A phenylalanine sits in a loop of this target, a STAS-like domain-containing protein from Neisseriales, right beside an arginine. The binder facing it is a nanobody.

Target sequence: MKMISIAKDFTDTPAGRFGDYSGSKFRDSLLIPALQDNDTVTVDLSDVIGFGSSFLEEAFGGLIRGGFTEDELKKSLKITGGLSVYTSRIWQYISDAERRRRA

Starting nanobody: QVQLVESGGGLVQAGGSLRLSCAASGFTFEPYYEGWYRQAPGKEREFVAAIDVDTGDTYYADSVKGRFTISRDNAKNTVYLQMNSLKPEDTAVYYCAVKQAGKTKKAPLYHYWGQGTQVTVSS

The two are predicted to dock like this:
């Protein structure tokens, strides 16, 4: 099991799809490597000021574009902390990306 | 084999313009992002601009918004970076970059880089 704190391990002010402290940077530098090396990864959203849709969609929906499947992520990825609306958005973005890949 | 060939770099005075091109070849499946990064002497490579190949949406670093425009010619498999109102701070080697979708979690993302083209902005 692997724990990632976005605030502690990345930044407490994540923003956007590209650039420093972006969804693609978080996904590629922390999230994908953790998911490759561990059976379960928990991402803790605590202590982040807020999450924009661009950050969340690129980081988590971008896992599907990165070769993961929704069924794999349901088993291996856990989201904790922060507001529950962010957890709901994360899973919606994963589902939306899976649907677009299958189209 | 994948090849990315940048062109259009050079020396230009501040306030001037340059247009960079990146010709892409050798892909057996579609990339999903194409873009530009740059690296100035003594600094880390930084993001400049990207285009979503599927939707055409564009993204820019804050330092270049309003001055640089990324575009793509689908028929030529070529991405362009129009750089206007150039500043000495834009001096860097500019790299074309392509991201392709991963097929499995073991091979999640492929990032391809060109050799780079020098842009020098003199005051």
């Amino acid at each position: 099991m692997k724990m990632i704190s976005i605030a502690k391990d990345f930044t407490d002010t994540p923003a956007g799809r590209f650039g420093d402290y972006s969804g693609s940077k978080f996904r590629d530098s922390l999230l994908i490597p953790a998911l490759q090396d561990n059976d379960t990864v928990t991402v803790d959203l605590s202590d982040v000021i807020g999450f924009g849709s661009s950050f969340l969609e690129e980081a988590f929906g971008g896992l599907i574009r990165g070769g993961f499947t929704e069924d794999e992520l349901k088993k291996s990825l856990k989201i904790t902390g922060g507001l529950s609306v962010y957890t709901s958005r994360i899973w919606q973005y994963i589902s939306d990306a899976e649907r677009r890949r299958r189209a | 084999q994948v090849q990315l060939v940048e062109s259009g770099g050079g020396l230009v005075q501040a306030g001037g313009s340059l247009r960079l091109s990146c010709a892409a070849s050798g892909f057996t499946f579609e990339p999903y992002y194409e873009g530009w990064y740059r690296q100035a002497p003594g600094k880390e490579r930084e993001f400049v601009a990207a285009i979503d190949v599927d939707t055409g949406d564009t993204y820019y670093a804050d330092s270049v918004k309003g001055r640089f425009t990324i575009s793509r010619d689908n028929a030529k498999n070529t991405v362009y970076l129009q750089m206007n109102s150039l500043k000495p701070e834009d001096t860097a080697v500019y790299y074309c970059a392509v991201k392709q979708a991963g097929k499995t979690k073991k091979a999640p993302l492929y990032h391809y880089w060109g050799q780079g083209t020098q842009v020098t902005v003199s005051s």

Every structure and binding effect here is a model's prediction, not an experimental finding. Residues are numbered sequentially along each chain, not by an antibody scheme. Changes are always in the nanobody, each variant built on and compared with the best design so far.

## Positions 33, 101 and 102

In CDR1, Y33 rests against target F18 and E58 and hydrogen-bonds to E58. In CDR3, A101 grazes target R65 and G102 bonds to it backbone to backbone. Are Y to F at position 33, A to P at 101 and G to R at 102 a gain or a loss?

Prediction: A large loss. The complex cannot be placed reliably, and no single change can be blamed.

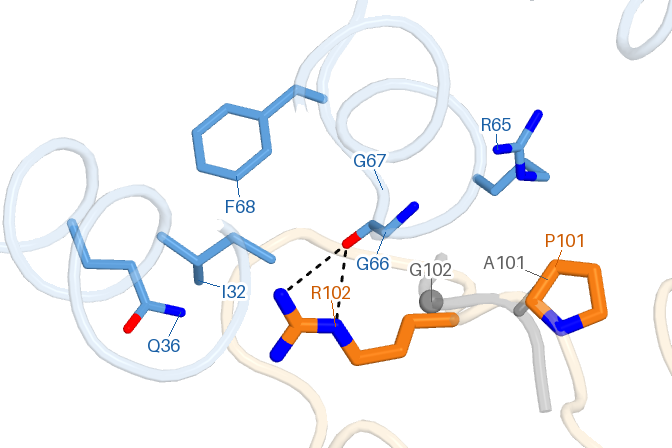
G to R at 102 and A to P at 101 near target R65 and G66, with old side chains gray, new ones orange and target residues blue. Each close-up shows one of several predicted models, with close polar atoms joined by dashes; some don't hold up in repeat predictions, and the text doesn't count them.

## Positions 50 and 101

A50 in CDR2 lies against target F18, while A101 skims target R65. Do A to W at position 50 and A to E at 101 make a stronger binder or a weaker one?

Prediction: A weaker one. The binding geometry becomes uncertain; tryptophan may crowd F18.

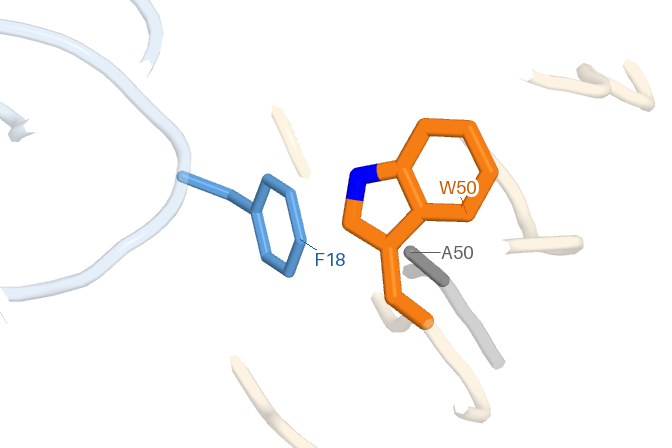
A to W at 50 beside target F18.

## Positions 106 and 111

K106 brushes target Q36, and H111 brushes target D28. Do K to W at position 106 and H to Y at 111 help or hurt?

Prediction: They help, and both are kept. W106 settles against Q36, perhaps adding useful contact area, while Y111 stays peripheral. Nanobody K99 loses its salt bridge to D28.

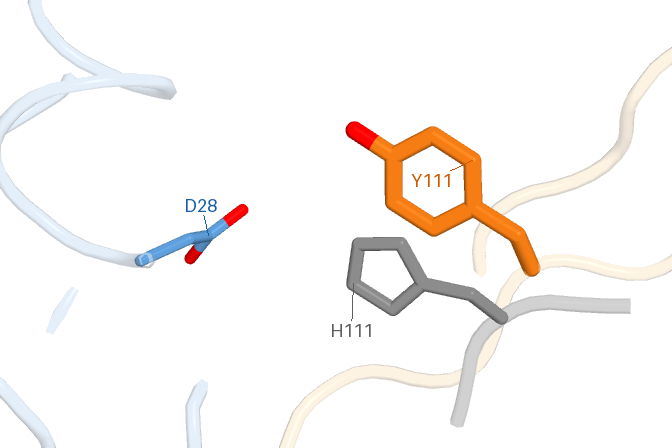
H to Y at 111 beside target D28.

## Position 108

P108 now has only light contact with target Q36 and G66. Would P to G at position 108 outcompete the best design so far?

Prediction: Plausibly not; they look evenly matched, and proline stays. Glycine just grazes G66, so the ring seems to contribute little here.

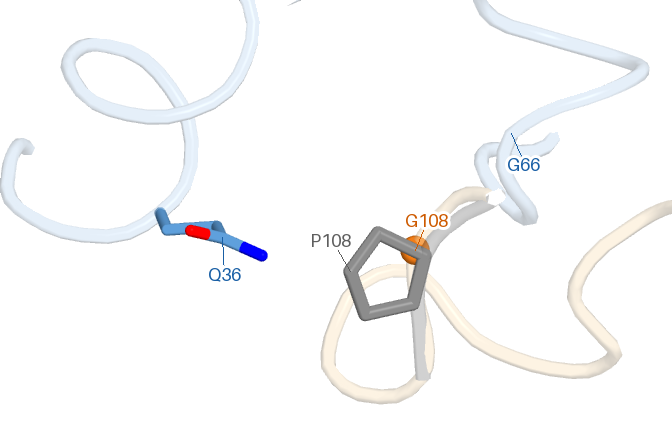
P to G at 108 near target Q36 and G66.

## Position 99

K99 sits close to target R27, another positive charge. Should we worry that K to Q at position 99 wrecks binding?

Prediction: No, it should enhance it, and the change is kept. Neutral Q99 lightly touches target F18 and R27. Relief from repulsion probably outweighs a lost salt bridge between nanobody D52 and target R100.

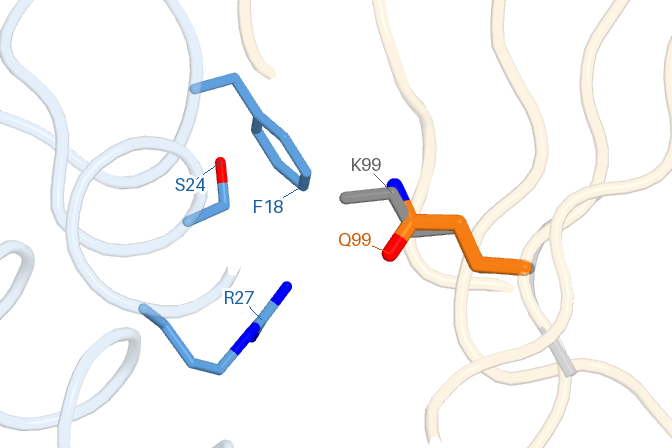
K to Q at 99 near target F18 and R27.

## Positions 107 and 109

A107 skims target G66, and L109 leans on target R65 and G66. Are A to P at position 107 and L to I at 109 a gain or a loss?

Prediction: A loss. I109 meets target R27, I32 and G66, but P107 finds no lasting contact. Nanobody K105 trades its backbone bond with target G67 for a salt bridge to target E72, suggesting an unfavorable loop rearrangement.

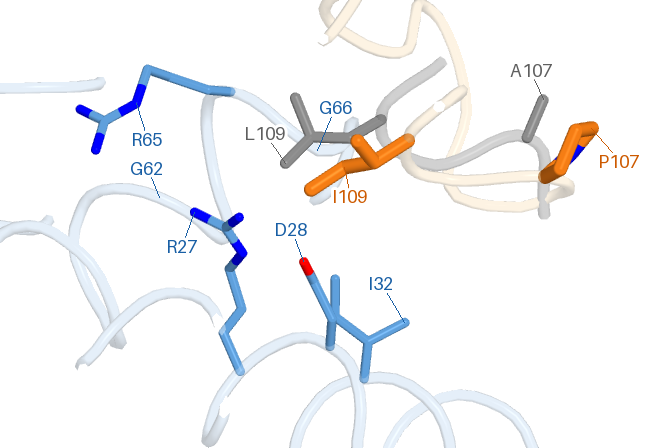
L to I at 109 and A to P at 107 near target R27, I32 and G66.

## Positions 106 and 109

W106 rests on target Q36, and L109 on target R65 and G66. Do W to K at position 106 and L to F at 109 strengthen or weaken binding?

Prediction: They weaken it. F109 adds target R27 and I32 to its contacts, but K106 only brushes Q36 and nanobody Y111 loses a hydrogen bond to R27. Those losses may outweigh the extra packing.

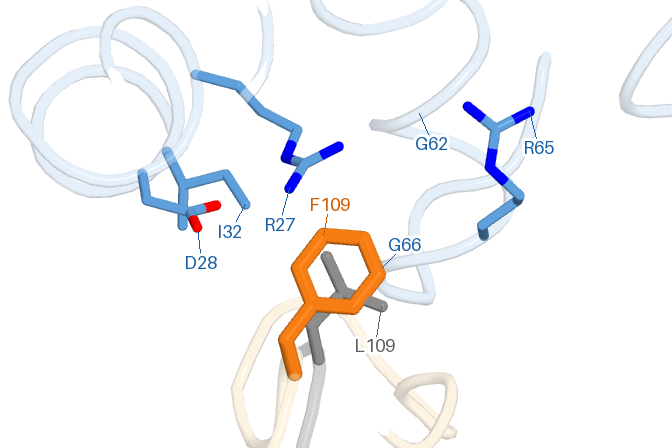
L to F at 109 near target R27, I32 and R65.

## Positions 50 and 102

A50 contacts target F18, and G102 bonds to the backbone of target R65. Do A to L at position 50 and G to H at 102 help or hurt?

Prediction: They hurt badly, leaving no trustworthy model of the complex. Either position may lack room for a larger side chain.

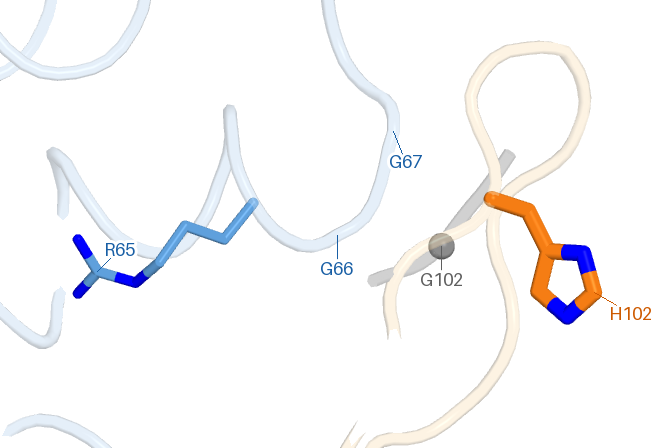
G to H at 102 near target R65 and G66.

## Positions 33 and 59

Y33 touches target F18 and hydrogen-bonds to target E58, while Y59 lies against target R17 and F18. Would Y to F at position 33 with Y to H at 59 outcompete the best design so far?

Prediction: No, it would plausibly lose by a wide margin. The docking is unresolved. Losing the hydroxyl that can bond to E58, or shrinking the ring at 59, could be responsible.

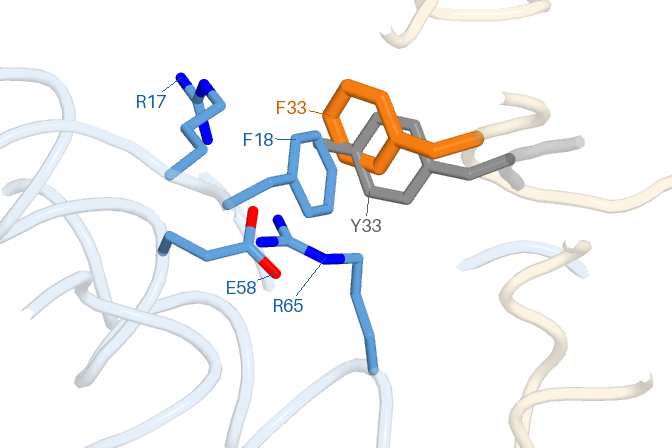
Y to F at 33 near target F18 and E58.

## Position 107

A107 makes a glancing contact with target G66. Is A to P at position 107, on its own, cause for worry?

Prediction: Yes, binding worsens sharply. P107 holds no contact, although nanobody K105 again pairs with target E72. Proline's restricted backbone may not suit the loop as it stands.

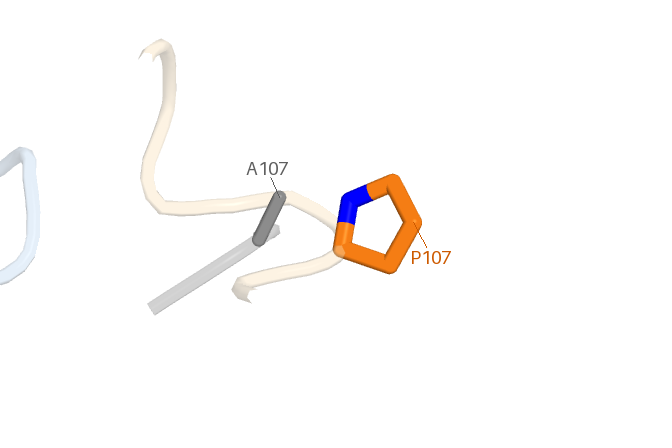
A to P at 107, with no target residue close enough to draw.

## Position 108 with Q99

With Q99 in place, P108 sits against target I32. Is P to G at position 108 now a gain or a loss?

Prediction: A loss. G108 bonds to the backbone of target G66, and W106 engages target Q36 and F68. However, nanobody G102 and K105 lose their backbone bonds to target R65, Q36 and G67, perhaps because the looser loop slips.

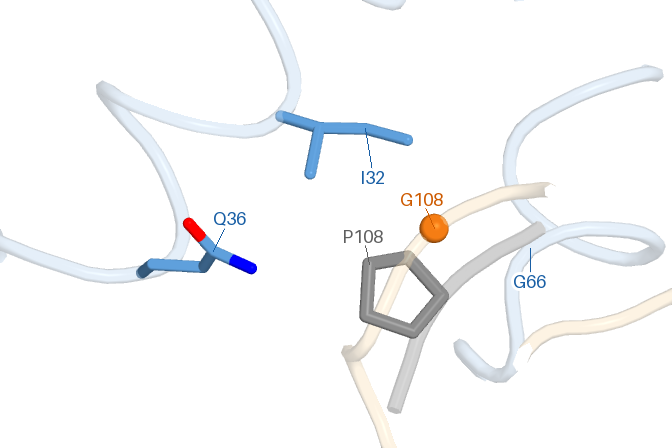
P to G at 108 near target I32, Q36 and G66.

## Positions 101, 108 and 109

A101 grazes target R65, P108 contacts target I32, and L109 contacts target R65 and G66. Do A to P at position 101, P to G at 108 and L to I at 109 give a stronger binder or a weaker one?

Prediction: A stronger one, and all three are kept. I109 nestles against target R27, D28 and I32, while P101 and G108 make only light contacts. Nanobody Y32 gains a hydrogen bond to the backbone of target R102, though Y111 loses its bonds to R27 and D28. Glycine alone hurt, so its effect appears to depend on its neighbors.

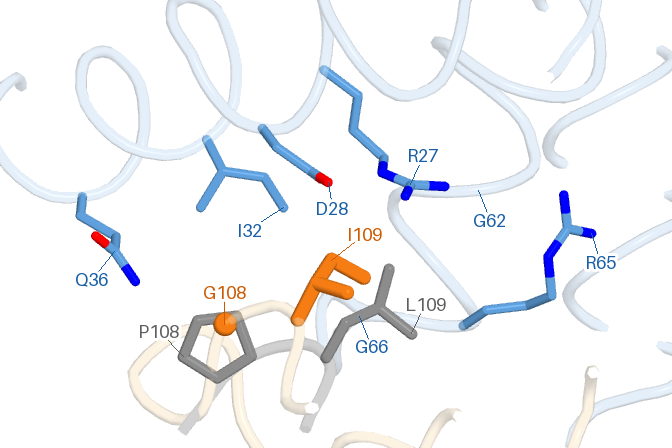
L to I at 109 and P to G at 108 near target R27, D28 and I32.

## Positions 106 and 108

W106 lies on target Q36, and G108 skims target I32, Q36 and G66. Do W to S at position 106 and G to T at 108 help or hurt?

Prediction: They hurt. T108 bonds to G66's backbone, but S106 has no steady partner. Nanobody A107 takes over from K105 at target Q36 and F68, and K105's bond to target G67 goes, apparently a poor exchange.

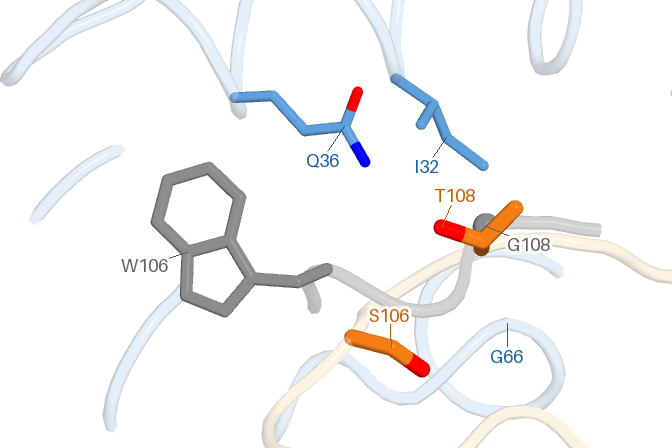
G to T at 108 and W to S at 106 near target Q36 and G66.

## Positions 29, 32 and 106

F29 has no regular target contact. Y32 lies against target R65 and R102, bonding to R102's backbone, and W106 meets target Q36. Would F to L at position 29, Y to W at 32 and W to K at 106 outcompete the best design so far?

Prediction: No, the variant would plausibly fall far behind. The nanobody shifts, W32 bonds to R65's backbone instead, and L29 and K106 hold no contact. Nanobody P31 also loses its bond to R102, so the larger ring may be disrupting this edge.

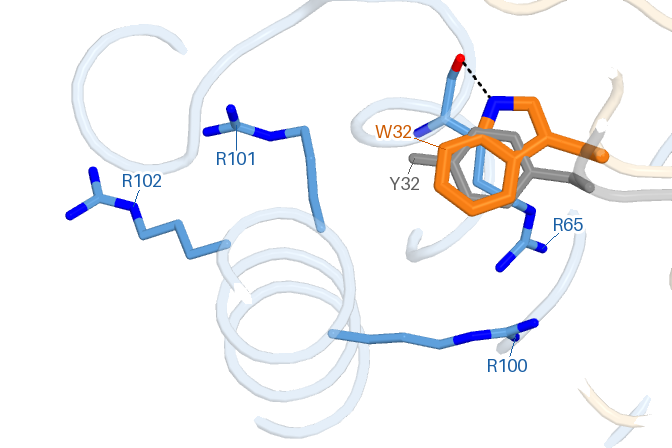
Y to W at 32 near target R65 and R102.

## Positions 33 and 105

Y33 contacts target F18 and E58. K105 rests on target F68 and bonds through its backbone to target Q36 and G67. Should Y to K at position 33 and K to R at 105 worry us?

Prediction: Yes, binding is much worse, with no dependable placement. Lysine could in principle pair with E58, but lacks a ring to lay against F18, a possible explanation.

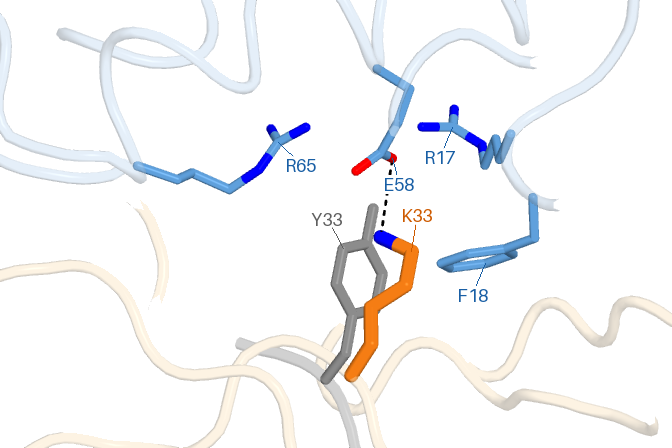
Y to K at 33 near target F18 and E58.

## Positions 29, 106 and 107

F29 lacks a steady target contact, W106 rests on target Q36, and A107 grazes target G66. Are F to L at position 29, W to K at 106 and A to P at 107 a gain or a loss?

Prediction: A gain, and all three are kept. L29 reaches target A103, and nanobody E30 and P101 engage target R102. K106 makes no lasting contact, while P107 replaces K105 at target Q36, G67 and F68. Proline hurt here earlier, so the altered loop, now including G108, may be what accommodates it.

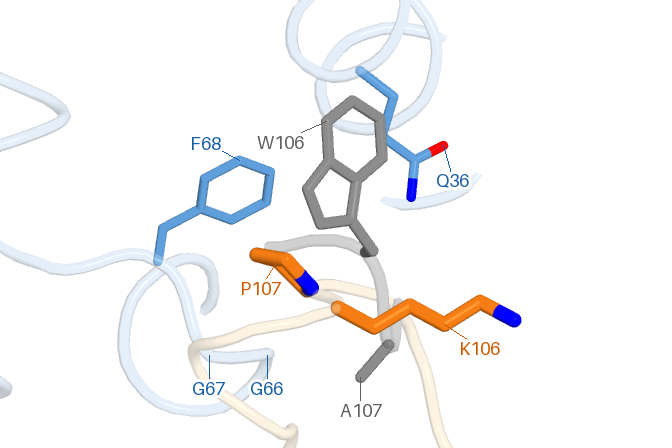
A to P at 107 and W to K at 106 near target Q36, G67 and F68.

## What the target wants

That last variant is the best overall, predicted to bind far better than the start, with a confidently modelled interface.

Final nanobody: QVQLVESGGGLVQAGGSLRLSCAASGFTLEPYYEGWYRQAPGKEREFVAAIDVDTGDTYYADSVKGRFTISRDNAKNTVYLQMNSLKPEDTAVYYCAVQQPGKTKKPGIYYYWGQGTQVTVSS

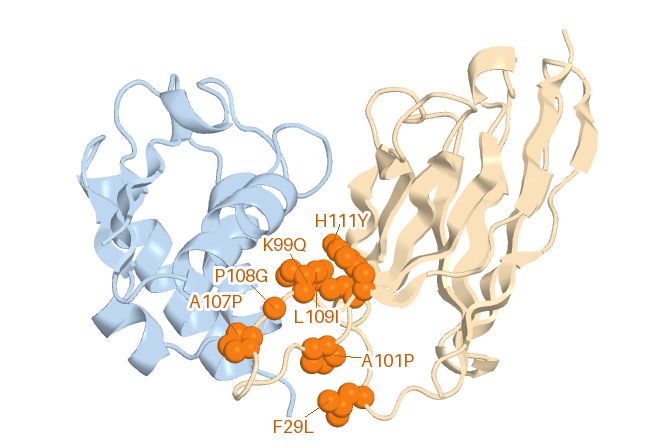
The final complex, with the target pale blue, the nanobody pale orange and side chains that differ from the start as orange spheres.

The predictions favor surrounding target F18 with nanobody Y33, F47, Y59 and a small A50, with the tyrosines hydrogen-bonding to target R17 and Y33 also to E58. Every variant replacing Y33, enlarging A50 or giving G102 a side chain fares worse, though always alongside other changes.

At the target's C-terminal end, they favor L29 against A103, with Y32, the backbone of E30 and P31, and acidic D54 holding target R102. Near target R27, they prefer neutral glutamine to lysine at 99.

In CDR3, they favor glycines at 102 and 108 bonding to the backbone of target R65 and G66, proline at 107 against target G67 and F68, and hydrophobic I109 against target I32. Avoid treating these loop changes as independent: P107 and G108 improve predicted binding only in combination with other changes.